Designing a small binder for a RatA family toxin

A tryptophan sits beside a histidine in a loop of the target, a RatA family toxin from a type II toxin-antitoxin system of Pseudomonadota. The site also includes a glycine-rich loop, a largely greasy helical surface and two arginines on strands. Nothing here is measured: all structures and effects on binding come from a model.

Target sequence: MRSIRRQHRVPYTPEQMFDLVNNVDAYPDFLHWCRSSSVERISDTEVVATLKVGTGGIHRSFTTRNRLTRPDEITMELVAGPFDAFSGSWVFSAAADGGCTVELNLAFEVSAAPLEMLFASIFEEMVHTQVAAFVSRAHDIYASVPDD

Starting binder, 70 residues: MLTEEEEHLERLLKLFKKLKKFLGSLPKDDYEDRKEVKDMIEFVQYEIEELVDEYGDDENIFSIYYNFIA

The binder meets this site with helices 1 and 2. Each mutant is built on the current lead, initially the starting binder, and compared with it. Substitutions always belong to the binder.

1. If the binder carries E4Q, F22D and E36L, does binding get stronger? Prediction: no, it weakens greatly. The mutant cannot be placed reliably on the target. In the lead, E4 and E36 form salt bridges with target R6 and R60, while F22 rests on target P114 and L118. Removing both charges and putting an acid against greasy side chains may all contribute.

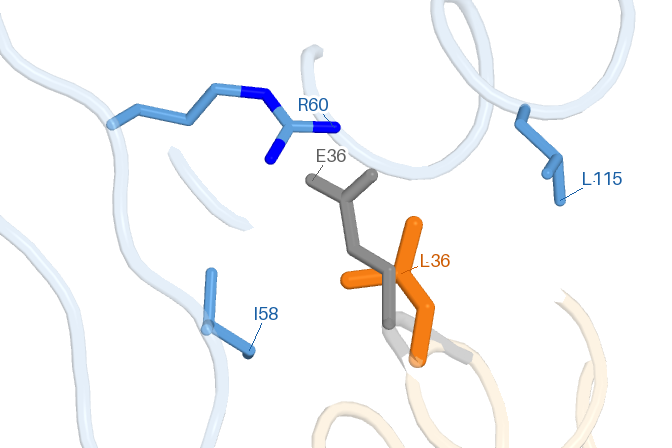
E36L near target I58, R60 and L115, with the old side chain gray, the new one orange and target residues blue. In every panel, a dashed line is a polar contact in that particular model; a bond that most other predictions lack is treated as absent in the text.

2. How do L19Y, D39L and E47D change engagement with the target? Prediction: they weaken it sharply. Y19 keeps its contact with target L118, hydrogen-bonds to that residue's backbone and reaches I122. L39 and D47 keep their predecessors' partners, though binder M40 loses target L115. These contacts do not explain so large a drop.

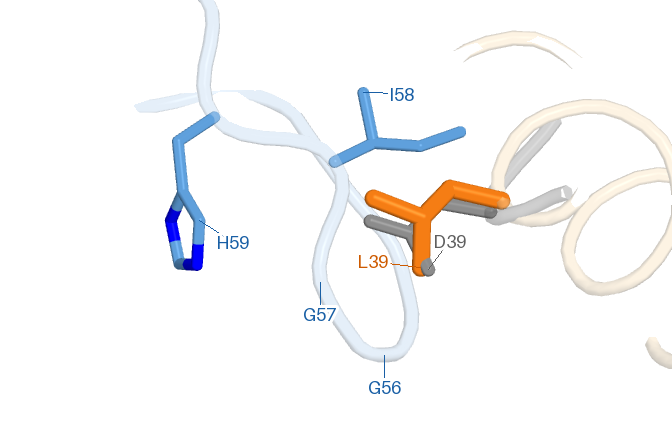
D39L beside target G56, G57, I58 and H59.

3. Should the mutant with E4P and R11M bind worse than the current lead? Prediction: yes, far worse. No dependable complex emerges. The substitutions remove helix 1's salt bridges, from E4 to target R6 and from R11 to target E125, and proline may also disturb the helix.

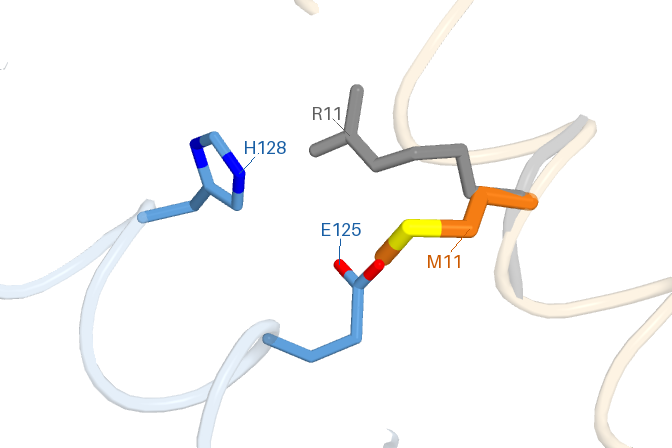
R11M near target E125 and H128, with the mutant laid onto the earlier design's pose.

4. Does the mutant with L12M, L15F and F43M gain or lose affinity? Prediction: it loses a great deal. Position 12 trades target E125 for W33, while F15 adds E125 to its neighbors S121 and I122. Position 43 leaves target H32, I122 and M126 for W33, G54 and T55. Its ring bridged a loop and a helix of the target, a role methionine apparently fails to fill here.

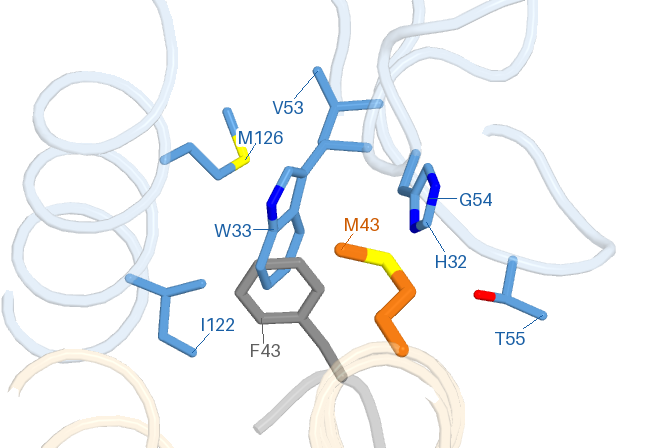
F43M among target H32, W33, G54, T55, I122 and M126.

5. After F22L, E36Y and Y46T, does the binder attach better? Prediction: no, less well. Y36 hydrogen-bonds to target R60 and E116, replacing a salt bridge, and binder E4 loses its bridge to target R6. The smaller L22 only grazes target L115 and L118, and T46 no longer reaches H32. The new hydrogen bonds seem insufficient to offset these losses.

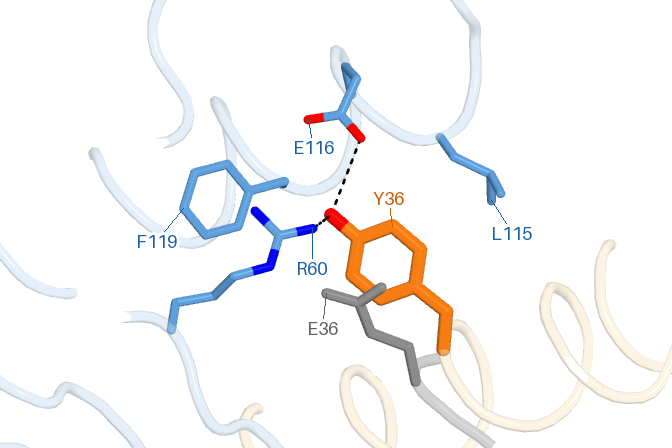
E36Y with target R60, L115, E116 and F119.

6. With D33F, M40F and E47K, would binding get stronger? Prediction: no, much weaker. The mutant's placement is uncertain. In the lead, D33 touches target L115, E47 hydrogen-bonds to H32, and M40 nestles among I58, L115, L118, F119 and I122. A rigid ring may fit that cluster less well than flexible methionine, though the other substitutions could share the blame.

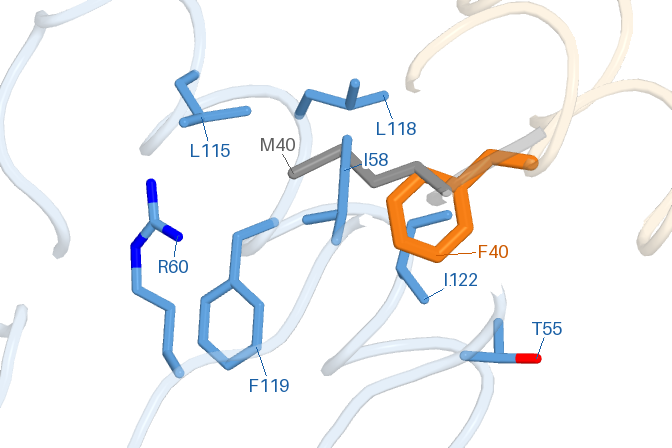
M40F among target I58, L115, L118, F119 and I122.

7. What do L15T, E36V and F43K do to engagement? Prediction: they reduce it greatly. No binding arrangement is trustworthy. L15 and F43 both lay against target I122, so polar replacements plausibly suit that greasy surface poorly. Valine also cannot form E36's salt bridge with target R60.

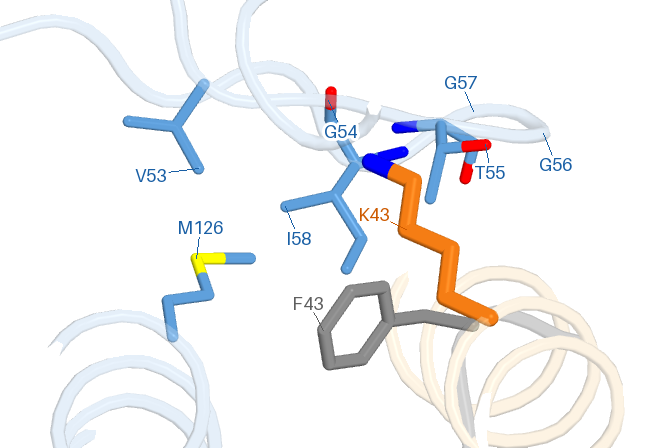
F43K near target T55, I58 and M126, with the mutant laid onto the earlier design's pose.

8. Is the mutant with K18D, E42R and E47S expected to bind worse? Prediction: no, about the same, and the lead stays. D18 only brushes target L118, R42 just reaches T55, and S47 gives up the hydrogen bond to H32. That bond and K18's contact with L118 look dispensable, unless R42 compensates.

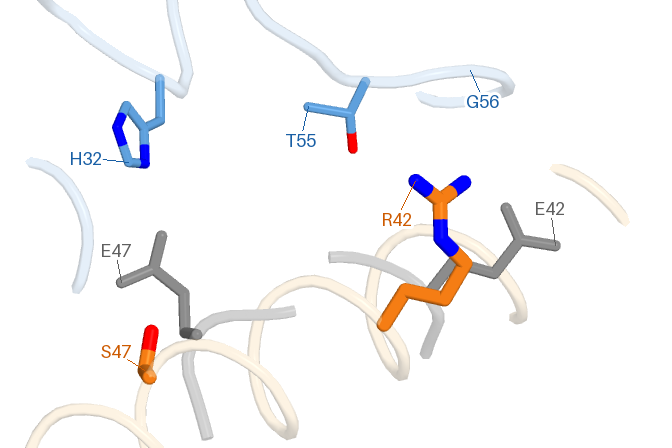
E47S and E42R near target H32, T55 and G56.

9. Do L19R, D33S and Y46F raise or lower affinity? Prediction: they lower it steeply. The model finds no convincing fit. The original residues contact target L118, L115 and H32, respectively. A charged arginine against greasy L118 is a plausible culprit, but it is not tested alone.

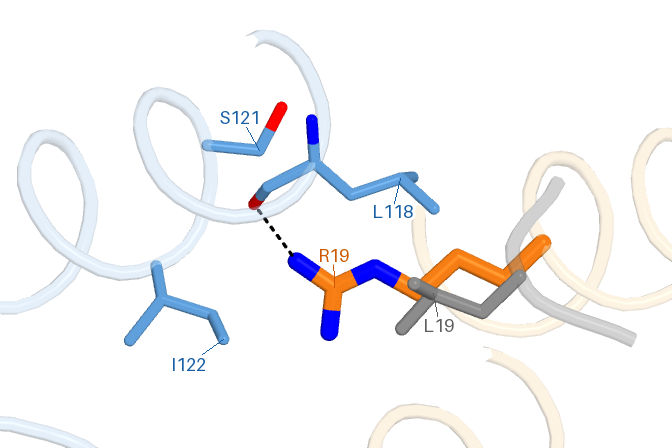
L19R beside target L118, S121 and I122.

10. Does the binder attach better after D39G and E50K? Prediction: yes, better, and this mutant becomes the current lead. D39 pressed against target G57 and I58; glycine only skims that loop, and binder K35 now meets G57. Removing the side chain may let the loop settle closer. K50 has no lasting target contact, but could contribute by making the binder less negative.

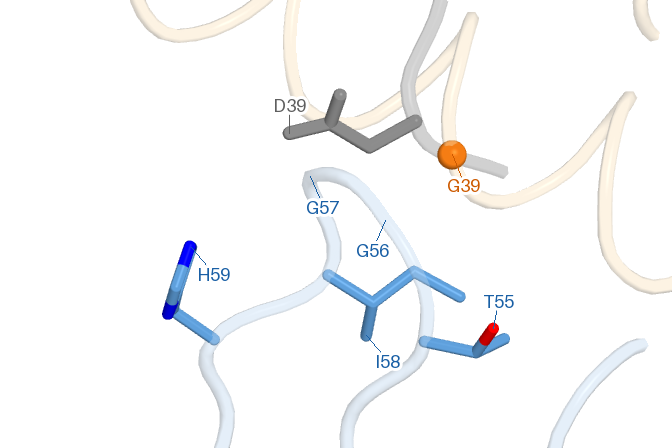
D39G beside target T55, G56, G57 and I58.

11. If the binder carries R11T, M40I and Y46R, does its grip tighten? Prediction: no, it loosens greatly. The binder shifts position. T11 still touches target E125 but cannot form the salt bridge, and R46 loses H32. Position 40 leaves target I58, L118, F119 and I122 for H32, W33 and T55. Helix 1 gains contacts around target R6 and Q7, which apparently cannot replace the original anchoring.

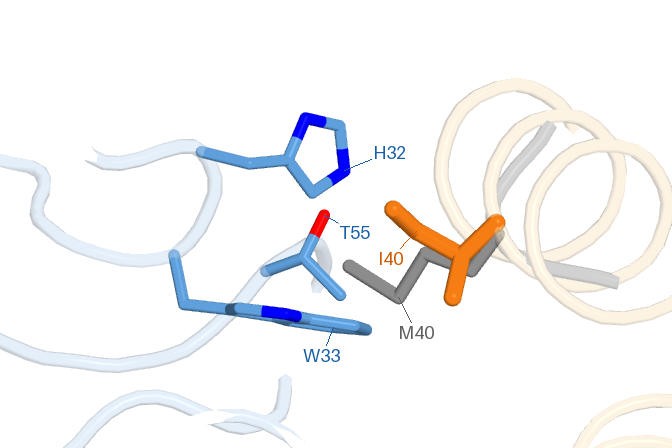
M40I near target H32, W33 and T55, with the old binder laid onto the new pose.

12. How is engagement affected by L15V, L19M and E36D? Prediction: it becomes much weaker. The shorter V15 scarcely reaches target S121 and I122, although M19 keeps L118 and adds I122. D36 retains the salt bridge to target R60, but both it and binder M40 lose target I58. Keeping the charge pair is not enough here, perhaps because the surrounding fit loosens.

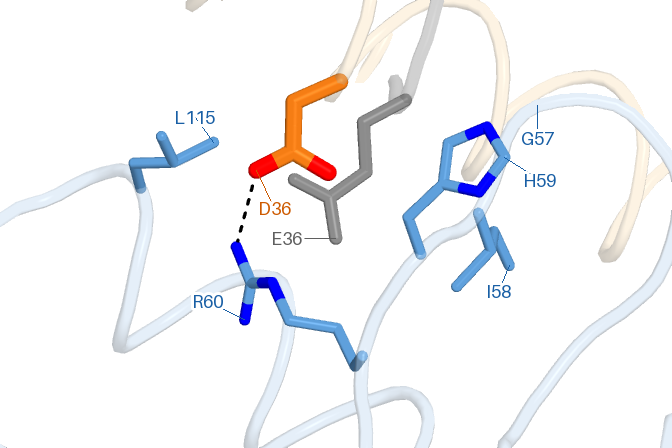
E36D with target I58, R60 and L115.

13. Should the mutant with G39D and Y46S bind worse than the current lead? Prediction: yes, worse. The restored aspartate touches target G57, binder K35 loses that contact, and S46 falls short of target H32. This fits a preference for glycine at 39, although losing the tyrosine could also account for it.

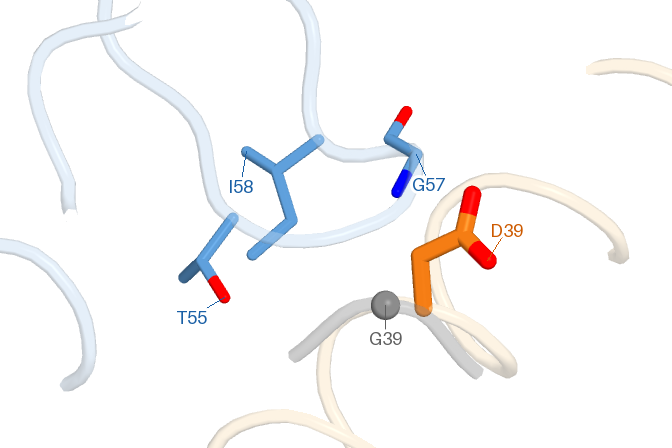
G39D beside target T55, G57 and I58.

14. Is affinity gained or lost with E36I and F43D? Prediction: much is lost. I36 lies against target G57, I58 and L115 but has no bridge to R60. D43 hydrogen-bonds to the backbone of target G56 while abandoning H32, I122, E125 and M126. A small acid seems a poor replacement for a ring covering so much surface.

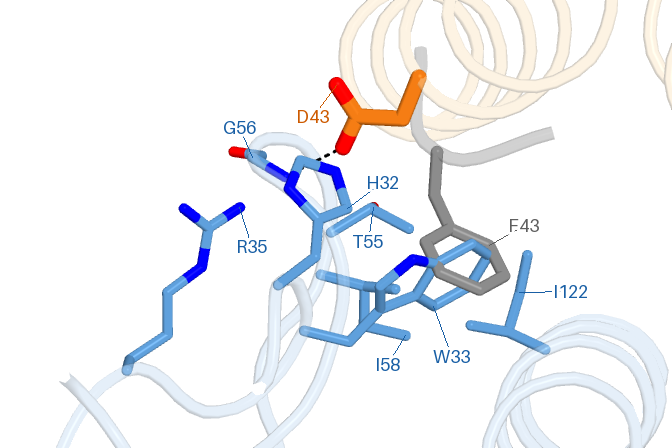
F43D among target H32, T55, G56 and I122.

15. After H8Q, F43Y and A70Q, does the binder hold on better? Prediction: yes, better, and this mutant becomes the current lead. Y43 keeps the ring's contacts with target H32, T55, I122 and M126, though not E125. Q8 loses histidine's hydrogen bond to target E125 and its contact with H128, while Q70, in a loop, makes no lasting contact. The contacts show no clear source for the gain.

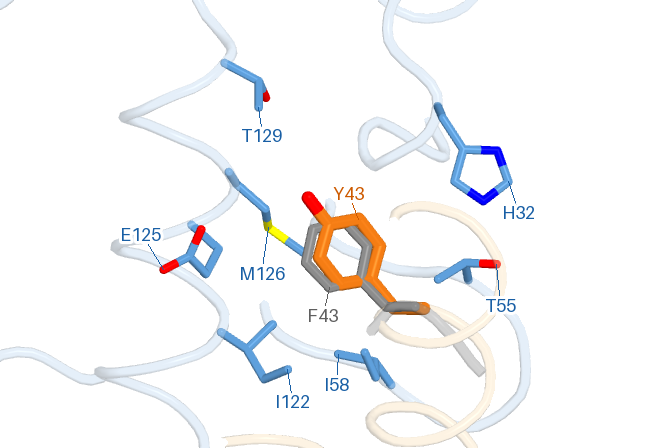
F43Y among target H32, T55, I122, E125 and M126.

16. Would E36R and V44S strengthen binding? Prediction: no, they weaken it greatly. Position 36 exchanges its salt bridge with target R60 for a positive charge close to that arginine. Position 44 only grazes target I122, before and after. Repulsion is the likelier cause, though serine could also unsettle helix 2.

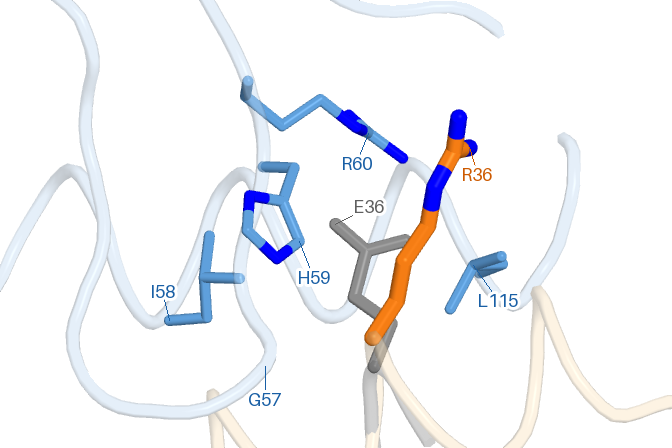
E36R near target I58, R60 and L115.

The best design is mutant 15, which carries D39G and E50K forward alongside H8Q, F43Y and A70Q. It is predicted to bind far better than the starting binder, and its interface is modelled with confidence.

Final binder: MLTEEEEQLERLLKLFKKLKKFLGSLPKDDYEDRKEVKGMIEYVQYEIEKLVDEYGDDENIFSIYYNFIQ

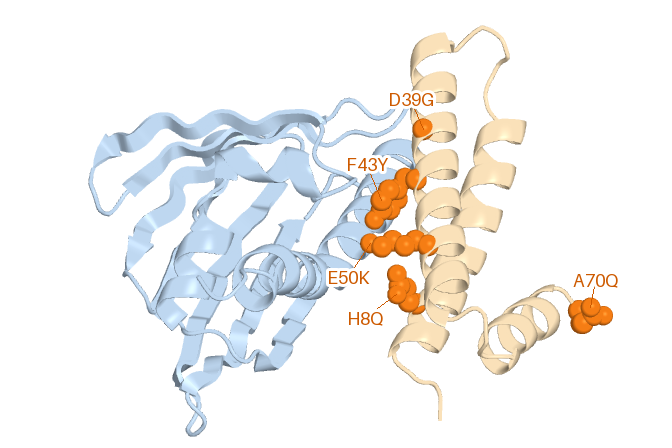
The final complex, with the target pale blue, the binder pale orange and side chains that differ from the start as orange spheres.

What does this target want? Since substitutions always come in groups, each preference is an inference. The predictions favor a greasy center: binder L15, L19 and F22 along the target helix bearing L118 and I122, and flexible M40 between that helix and target I58. They favor an aromatic ring at binder position 43, spanning target H32, T55, I122 and M126, with Y46 also against H32.

Around that center, they favor complementary charges: binder E4 opposite target R6, R11 opposite E125, and E36 opposite R60. Every mutant replacing E36 fares worse, even with aspartate. Glycine at binder position 39 appears to suit the target's glycine-rich loop, while positions 18, 42 and 47 seem to tolerate some change. The predictions argue against shortening the central side chains or making them charged, placing a positive charge beside target R60, and trading a close greasy fit or a salt bridge for a new hydrogen bond.